# Changing a minibinder against a DUF5615 family PIN-like protein

The target is a DUF5615 family PIN-like protein from an Armatimonadota bacterium.

Target sequence: MLRYLLDEHLSPAVASGITTRRPDIPVVALRDWQAGAFLGAADETILAAAHADRRSLVTFDLRTVPALLRVWIESGSVHGGVVFVHARTLAPENVGGLVHALIGLWDAEHALDWTDRVVYLSR

Starting binder sequence: MKSLEEAFREELERIVRIYRRRGKEEKAEELEEFGREFIELYQRGYSPEEILEIINRSGRASENVRRVLKAIVGYVELQLKIEQ

A model of the two together, with the target as the first chain:
């Protein structure tokens, strides 16, 4: 089941935009998640906590997070799935585009097994 | 540049070397076995997702191998997409 956690570089307006249009889609912004307890936390900590809450991380980080996932292969660590967005394709300020793309992904893939799943969101 | 098969093989070999360095010979051997099966099915035209499903349904692969193969595929596919 796909349940979104939007990292700090996605506007909370993306989360509210999704919820307004599709209240059936589970989504939360990192800022609002658990009263902001994970703001400023290391990526490893956020990924582990997201997995524990059965959430998949949505991120623009195409450098640090992929490198961490590669390391997790070696150690056998588990994550709840990661959706990678390229800022060149969907800019962070393009809230409407991000809302549309994430709703589309959810409709297509929400029922898949998101444990350790990696997706590159193209549109 | 690099094909999915080439990238998968490189990452597979990297993980196998790490397992052997750490003395995890059984894990290394199992990963090599199912890694070869992945490559053979890929050469026959199956998609990575289809192959992972075939290996999972067989019940022959340990949880570790199933997770590692899925993770290698995800990482490799992501890197190839970024290069475009």
């Amino acid at each position: 089941m796909l349940r979104y956690l939007l990292d700090e570089h996605l506007s909370p307006a993306v989360a509210s935009g999704i919820t307004t249009r599709r209240p059936d889609i589970p989504v939360v912004a990192l800022r609002d998640w658990q009263a902001g307890a994970f703001l400023g936390a290391a990526d490893e900590t956020i990924l582990a906590a997201a997995h524990a809450d059965r959430r998949s991380l949505v991120t623009f980080d195409l450098r640090t997070v992929p490198a961490l996932l590669r390391v997790w292969i070696e150690s056998g660590s588990v994550h709840g799935g990661v959706v990678f967005v390229h800022a060149r394709t969907l800019a962070p300020e393009n809230v409407g585009g991000l809302v549309h793309a994430l709703i589309g992904l959810w409709d297509a893939e929400h029922a898949l097994d998101w444990t350790d799943r990696v997706v590159y969101l193209s549109r | 540049m690099k094909s999915l098969e080439e990238a998968f093989r490189e990452e597979l070999e990297r993980i196998v070397r790490i397992y052997r360095r750490r003395g995890k010979e059984e894990k290394a051997e199992e990963l090599e076995e199912f890694g070869r099966e992945f490559i053979e099915l890929y050469q026959r035209g199956y998609s990575p997702e289809e192959i992972l499903e075939i290996i999972n349904r067989s019940g022959r692969a340990s949880e570790n191998v199933r997770r590692v193969l899925k993770a290698i595929v995800g990482y490799v596919e992501l890197q190839l997409k970024i290069e475009q």

All structures and binding effects described here are predicted by computation, and none has been measured.

## Y19L

Q: With the starting design as the reference, what does Y19L do in the binder's helix 1?

A: Predicted affinity falls sharply. Y19 only grazes target E74, and leucine makes no lasting contact. Binder I15 also loses its packing against E74, so the tyrosine may help position its neighbours.

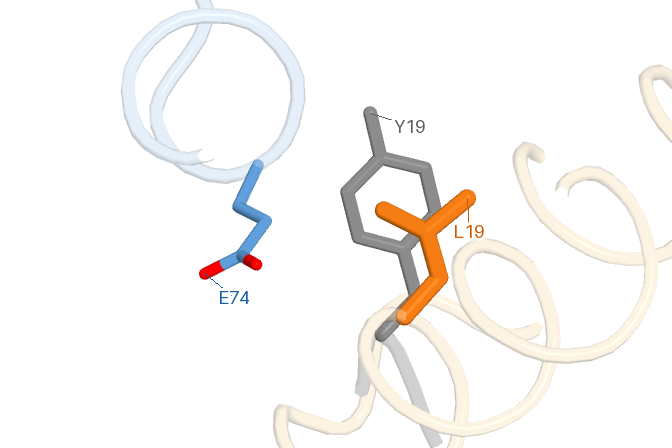
Y19L beside target E74, with the old side chain gray, the new one orange and the target residue blue. Throughout, dashed lines are the polar contacts of just the one model drawn; the text goes by what most predictions agree on, which may be fewer bonds.

## Q43R

Q: Does Q43R, in helix 2, make a difference?

A: Predicted affinity holds about level, and the reference stays. Neither side chain keeps in contact with the target, which may be why the added charge matters little.

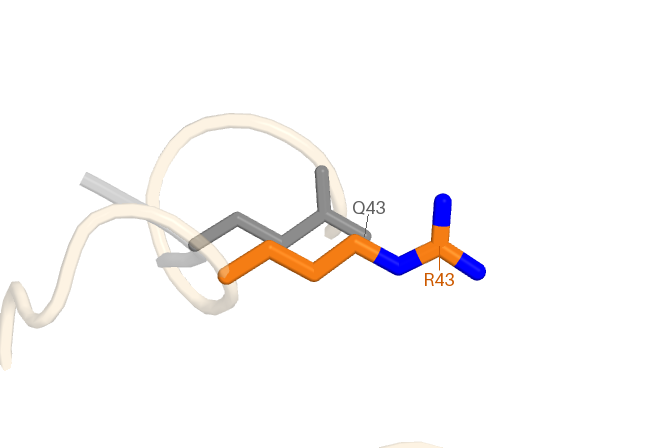
Q43R, with no target residue near enough to draw.

## R67T

Q: What follows from R67T in helix 4?

A: A large fall in predicted affinity. R67 hydrogen-bonds to the backbone of target G76 and S77, rests against V78 and forms a salt bridge with D116. Threonine is short and uncharged, so it probably cannot span these loops. The variant cannot be placed reliably on the target.

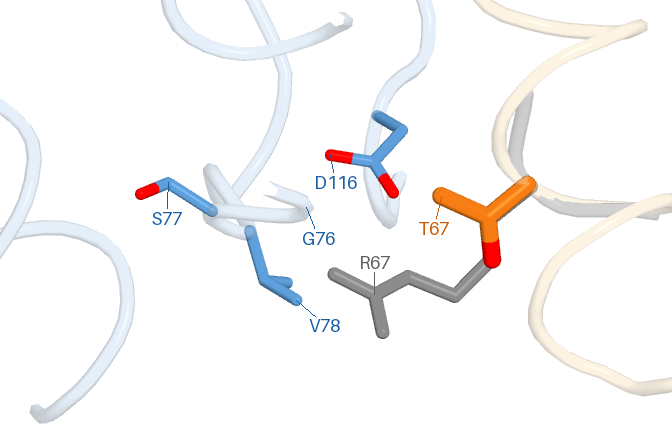
R67T overlaid on the reference's pose, with target G76, S77, V78 and D116.

## I18L, R22N, R67P and I72N

Q: How do I18L and R22N in helix 1 combine with R67P and I72N in helix 4?

A: Predicted affinity falls steeply, and the binder sits differently. Binder positions 18 and 22 leave target E74: L18 meets target L39, while N22 hydrogen-bonds to the backbone of target G36, A37 and L39. P67 trades arginine's loop contacts for target H9 and P92, and position 72 goes from brushing target I73 to brushing R31. Proline cannot supply arginine's bonds and may strain the helix, but no single change can be blamed.

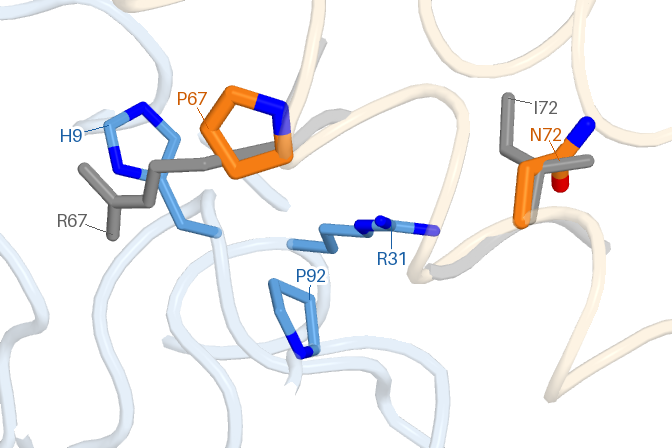
R67P and I72N with target H9, R31 and P92, the reference overlaid on the variant's pose.

## R14I, Y19H, R67Q and I82L

Q: What about R14I and Y19H in helix 1, plus R67Q and I82L in helix 4?

A: Predicted affinity falls a long way, and no dependable pose emerges. In the reference, R14 forms a salt bridge with target E74, Y19 grazes it, R67 pairs with target D116, and I82 lies against target L62. Losing the arginines' charges is a plausible cause, though it is not isolated.

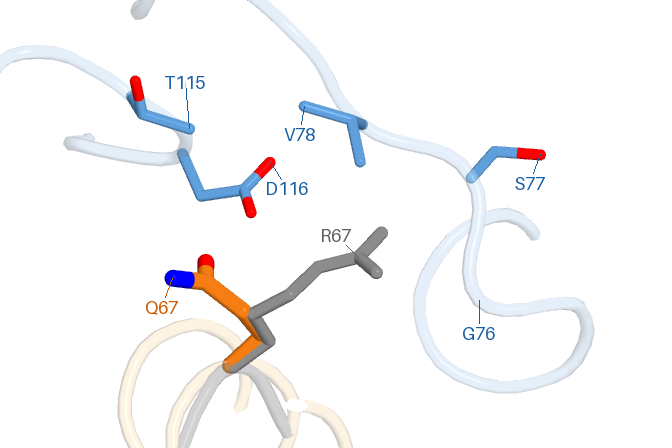
R67Q overlaid on the reference's pose, with target G76, S77, V78, T115 and D116.

## V73A

Q: How does V73A, in helix 4, fare?

A: Predicted affinity rises, and this variant becomes the reference. Neither residue has a stable target contact, so contacts do not explain the gain. Alanine favors helices more than valine does and might steady helix 4.

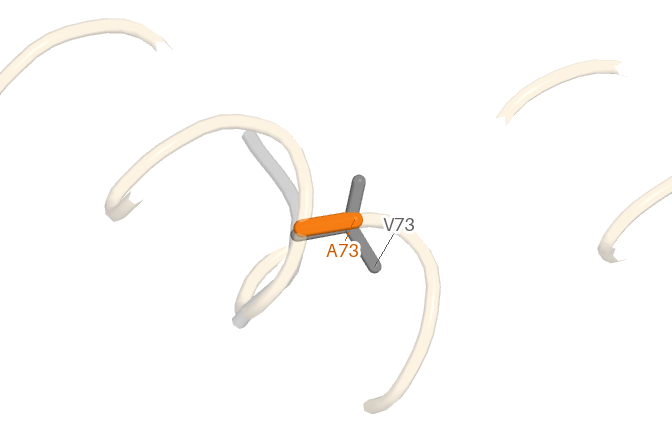
V73A, with no target residue within drawing range.

## K24E

Q: What happens when K24E reverses a charge in a binder loop?

A: The change brings a rise in predicted affinity and joins V73A in the reference. Position 24 has no persistent target contact before or after, and binder E11 stops packing against target R70. Neither observation accounts for the improvement.

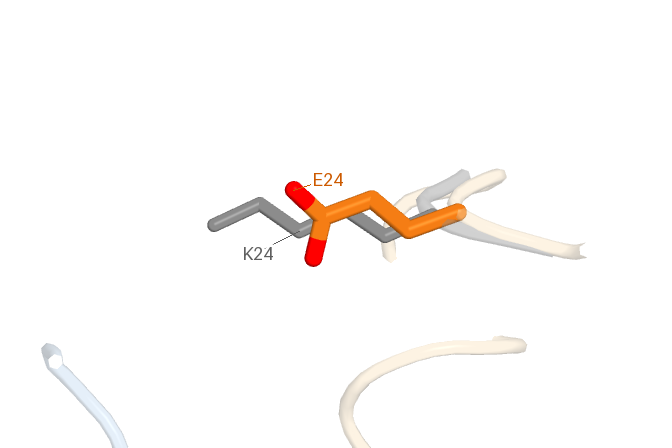
K24E, with no target residue close enough to show.

## K70R

Q: What is the effect of K70R, which keeps a positive charge in helix 4?

A: Predicted affinity falls. Arginine retains the salt bridge to target D113 and the hydrogen bond to the T115 backbone, but loses the bond to the D113 backbone and brings its charge near target R117. Binder R67 also loses its bond to target S77. Lysine seems to fit this loop with less repulsion.

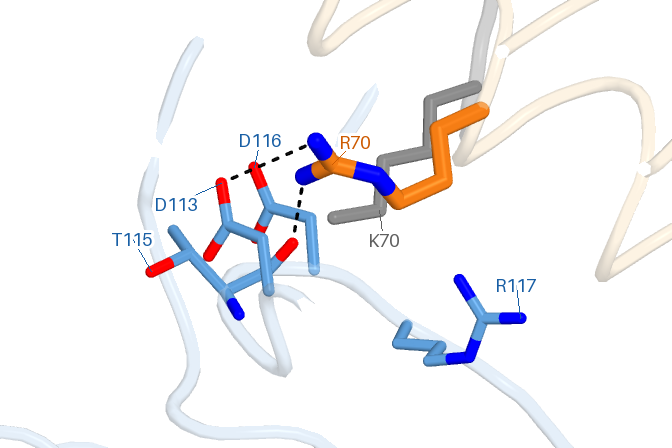
K70R with target D113, T115, D116 and R117.

## A71G

Q: Does removing a methyl group from helix 4 with A71G matter?

A: Predicted affinity is essentially unchanged, and alanine stays. A71 sits against target I73, whereas glycine hardly reaches it, and binder I72 loses its packing there too. These contacts appear to contribute little in this design.

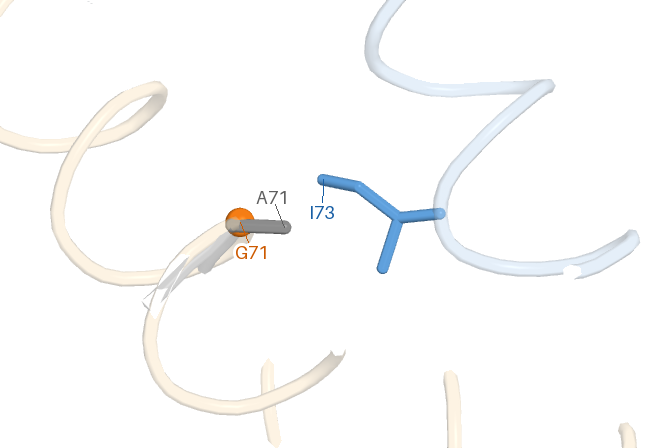
A71G beside target I73.

## R14Y, R67Q, K70N and L78Y

Q: What comes of R14Y in helix 1 with R67Q, K70N and L78Y in helix 4?

A: There is a steep fall in predicted affinity, and the binder's placement becomes uncertain. The changes remove the charges that pair with target E74, D116 and D113, and put a larger, more polar group where L78 nestles among target P66, F84, V118 and Y120. Any of these could contribute.

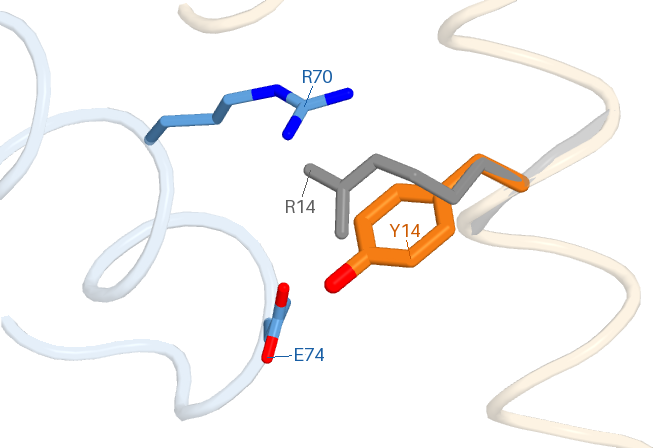
R14Y overlaid on the reference's pose, with target R70 and E74.

## E33R, E49D, E63K and A71Q

Q: What results from E33R in helix 2, E49D in helix 3, and E63K and A71Q in helix 4?

A: Predicted affinity rises, and all four changes enter the reference. Binder positions 33 and 63 still make no sustained target contact, and D49 preserves the salt bridge to target R117.

Q71 keeps alanine's packing against target I73, adds packing against D116, and hydrogen-bonds to D116 and the S77 backbone. Binder R67 gives up its bonds to target G76, S77 and D116, instead bonding to the I73 backbone and resting on G76. Glutamine's new bonds are a plausible source of the gain, but this variant cannot separate the changes.

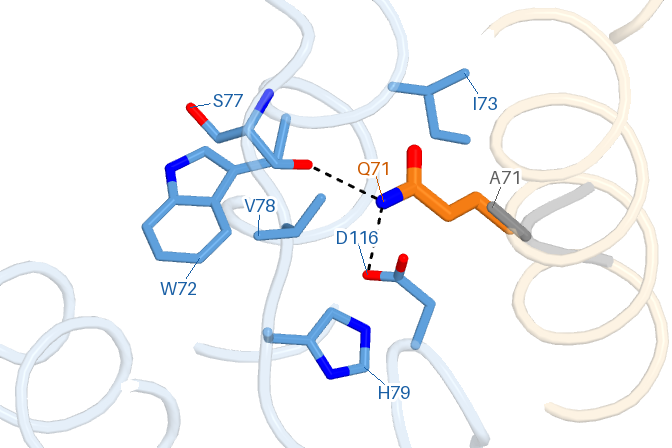
A71Q with target W72, I73, S77, V78, H79 and D116.

## D49L

Q: How does the design respond to D49L in helix 3?

A: Predicted affinity barely moves, so D49 remains. Leucine forfeits the salt bridge to target R117 and only skims L112 and R117, suggesting that this charge pair is dispensable.

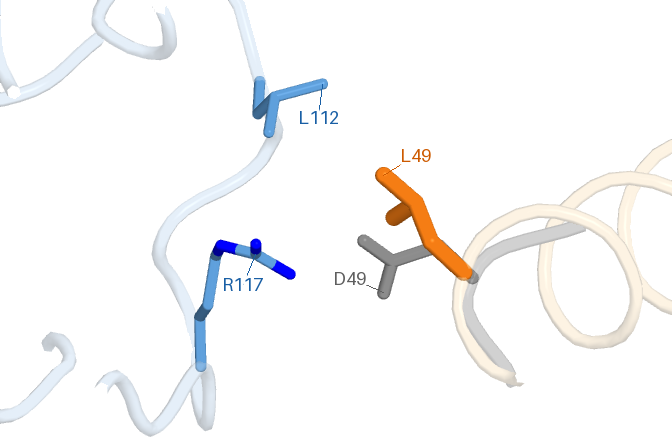
D49L with target L112 and R117.

## R67S

Q: With Q71 now present in helix 4, what does R67S do?

A: It makes predicted affinity fall. Serine hydrogen-bonds to target D116, but arginine's bond to the target I73 backbone and its packing against G76 are gone. A long side chain still seems useful for reaching this stretch of backbone.

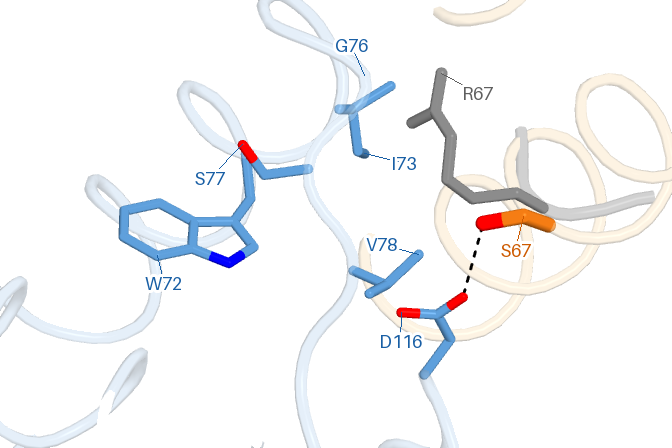
R67S with target W72, I73, G76, S77, V78 and D116.

## L78F

Q: What happens when L78F puts an aromatic ring late in helix 4?

A: The result is a fall in predicted affinity. Phenylalanine keeps contact with target P66, F84 and Y120 but exchanges V118 for L62, while binder I82 shifts from target L62 to Y120. The ring probably matches the shape of this hydrophobic patch less well than leucine.

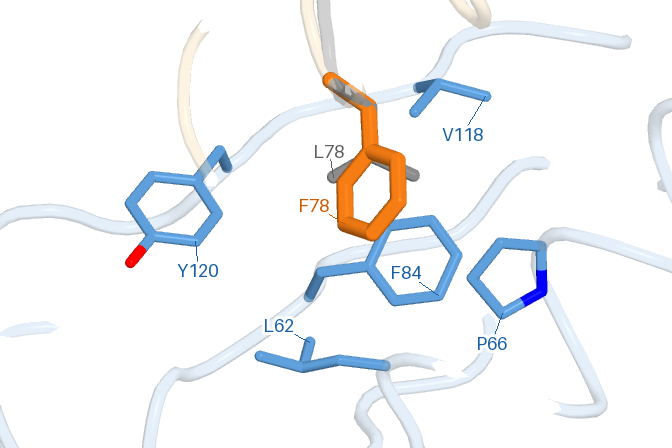
L78F with target L62, P66, F84, V118 and Y120.

## Q71I

Q: How does Q71I, in helix 4, compare with the reference?

A: Predicted affinity falls markedly. Isoleucine still touches target I73 and D116 but cannot make glutamine's hydrogen bonds. Binder R67 returns from the target I73 backbone to S77 and D116, while binder E11 and I15 lose packing against target R70 and E74, respectively. Alanine and glycine were tolerated earlier without glutamine's bonds, so isoleucine's branched bulk may add to the cost.

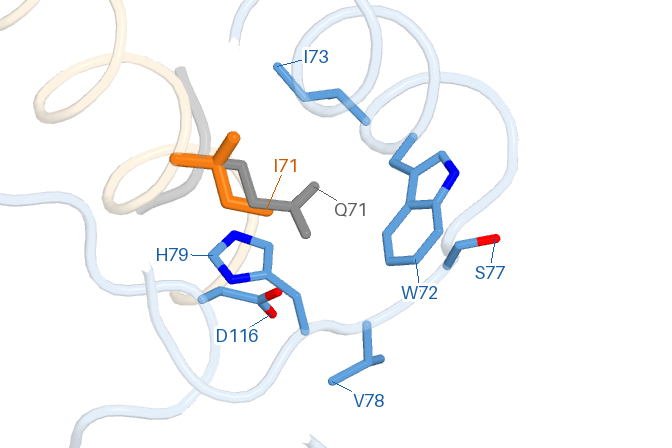
Q71I with target W72, I73, S77, V78, H79 and D116.

## L78R

Q: What does L78R do in helix 4?

A: Predicted affinity falls heavily, leaving no trustworthy pose. Leucine lies among target P66, F84, V118 and Y120, and burying arginine's charge in that largely nonpolar patch is likely to be costly.

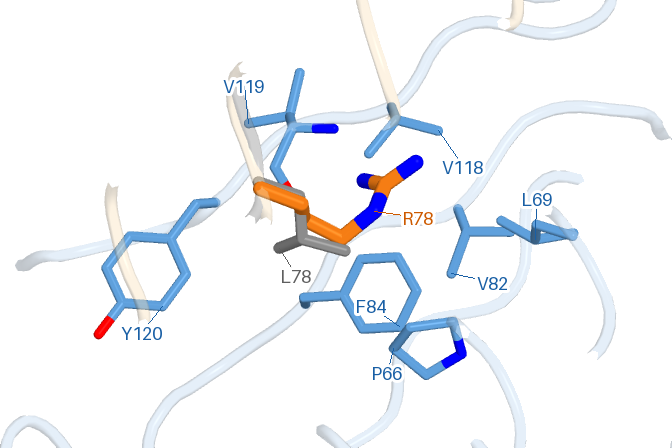
L78R overlaid on the reference's pose, with target P66, L69, V82, F84, V118, V119 and Y120.

## K24E, E33R, E49D, E63K, A71Q and V73A together

The best design carries these six changes. Its predicted affinity is far above that of the start, and its interface is modelled with confidence.

Final binder sequence: MKSLEEAFREELERIVRIYRRRGEEEKAEELERFGREFIELYQRGYSPDEILEIINRSGRASKNVRRVLKQIAGYVELQLKIEQ

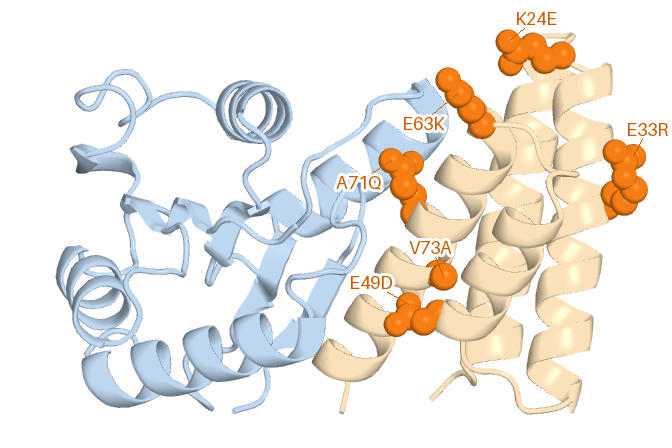
The whole final complex, with the target pale blue, the binder pale orange and side chains that differ from the start as orange spheres.

The predictions favor an interface carried by binder helices 4 and 1. Position 78 suits leucine, a medium-sized hydrophobic side chain, against target P66, F84, V118 and Y120. Positions 67, 70 and 71 suit long hydrogen-bond donors: R67 reaches the backbone of target I73, K70 that of target D113 and T115, and Q71 both target D116 and the S77 backbone.

In helix 1, E11 and R14 form salt bridges with target R70 and E74, while I15 and I18 pack against the same target helix, though none of these is tested alone. The predictions also favor binder Y19, E24 and A73 despite little or no direct contact, and tolerate the changes tried at 43 and 49.

They argue against shortening binder R67, placing arginine at 70 near target R117, using isoleucine at 71, or putting a ring or a positive charge at 78.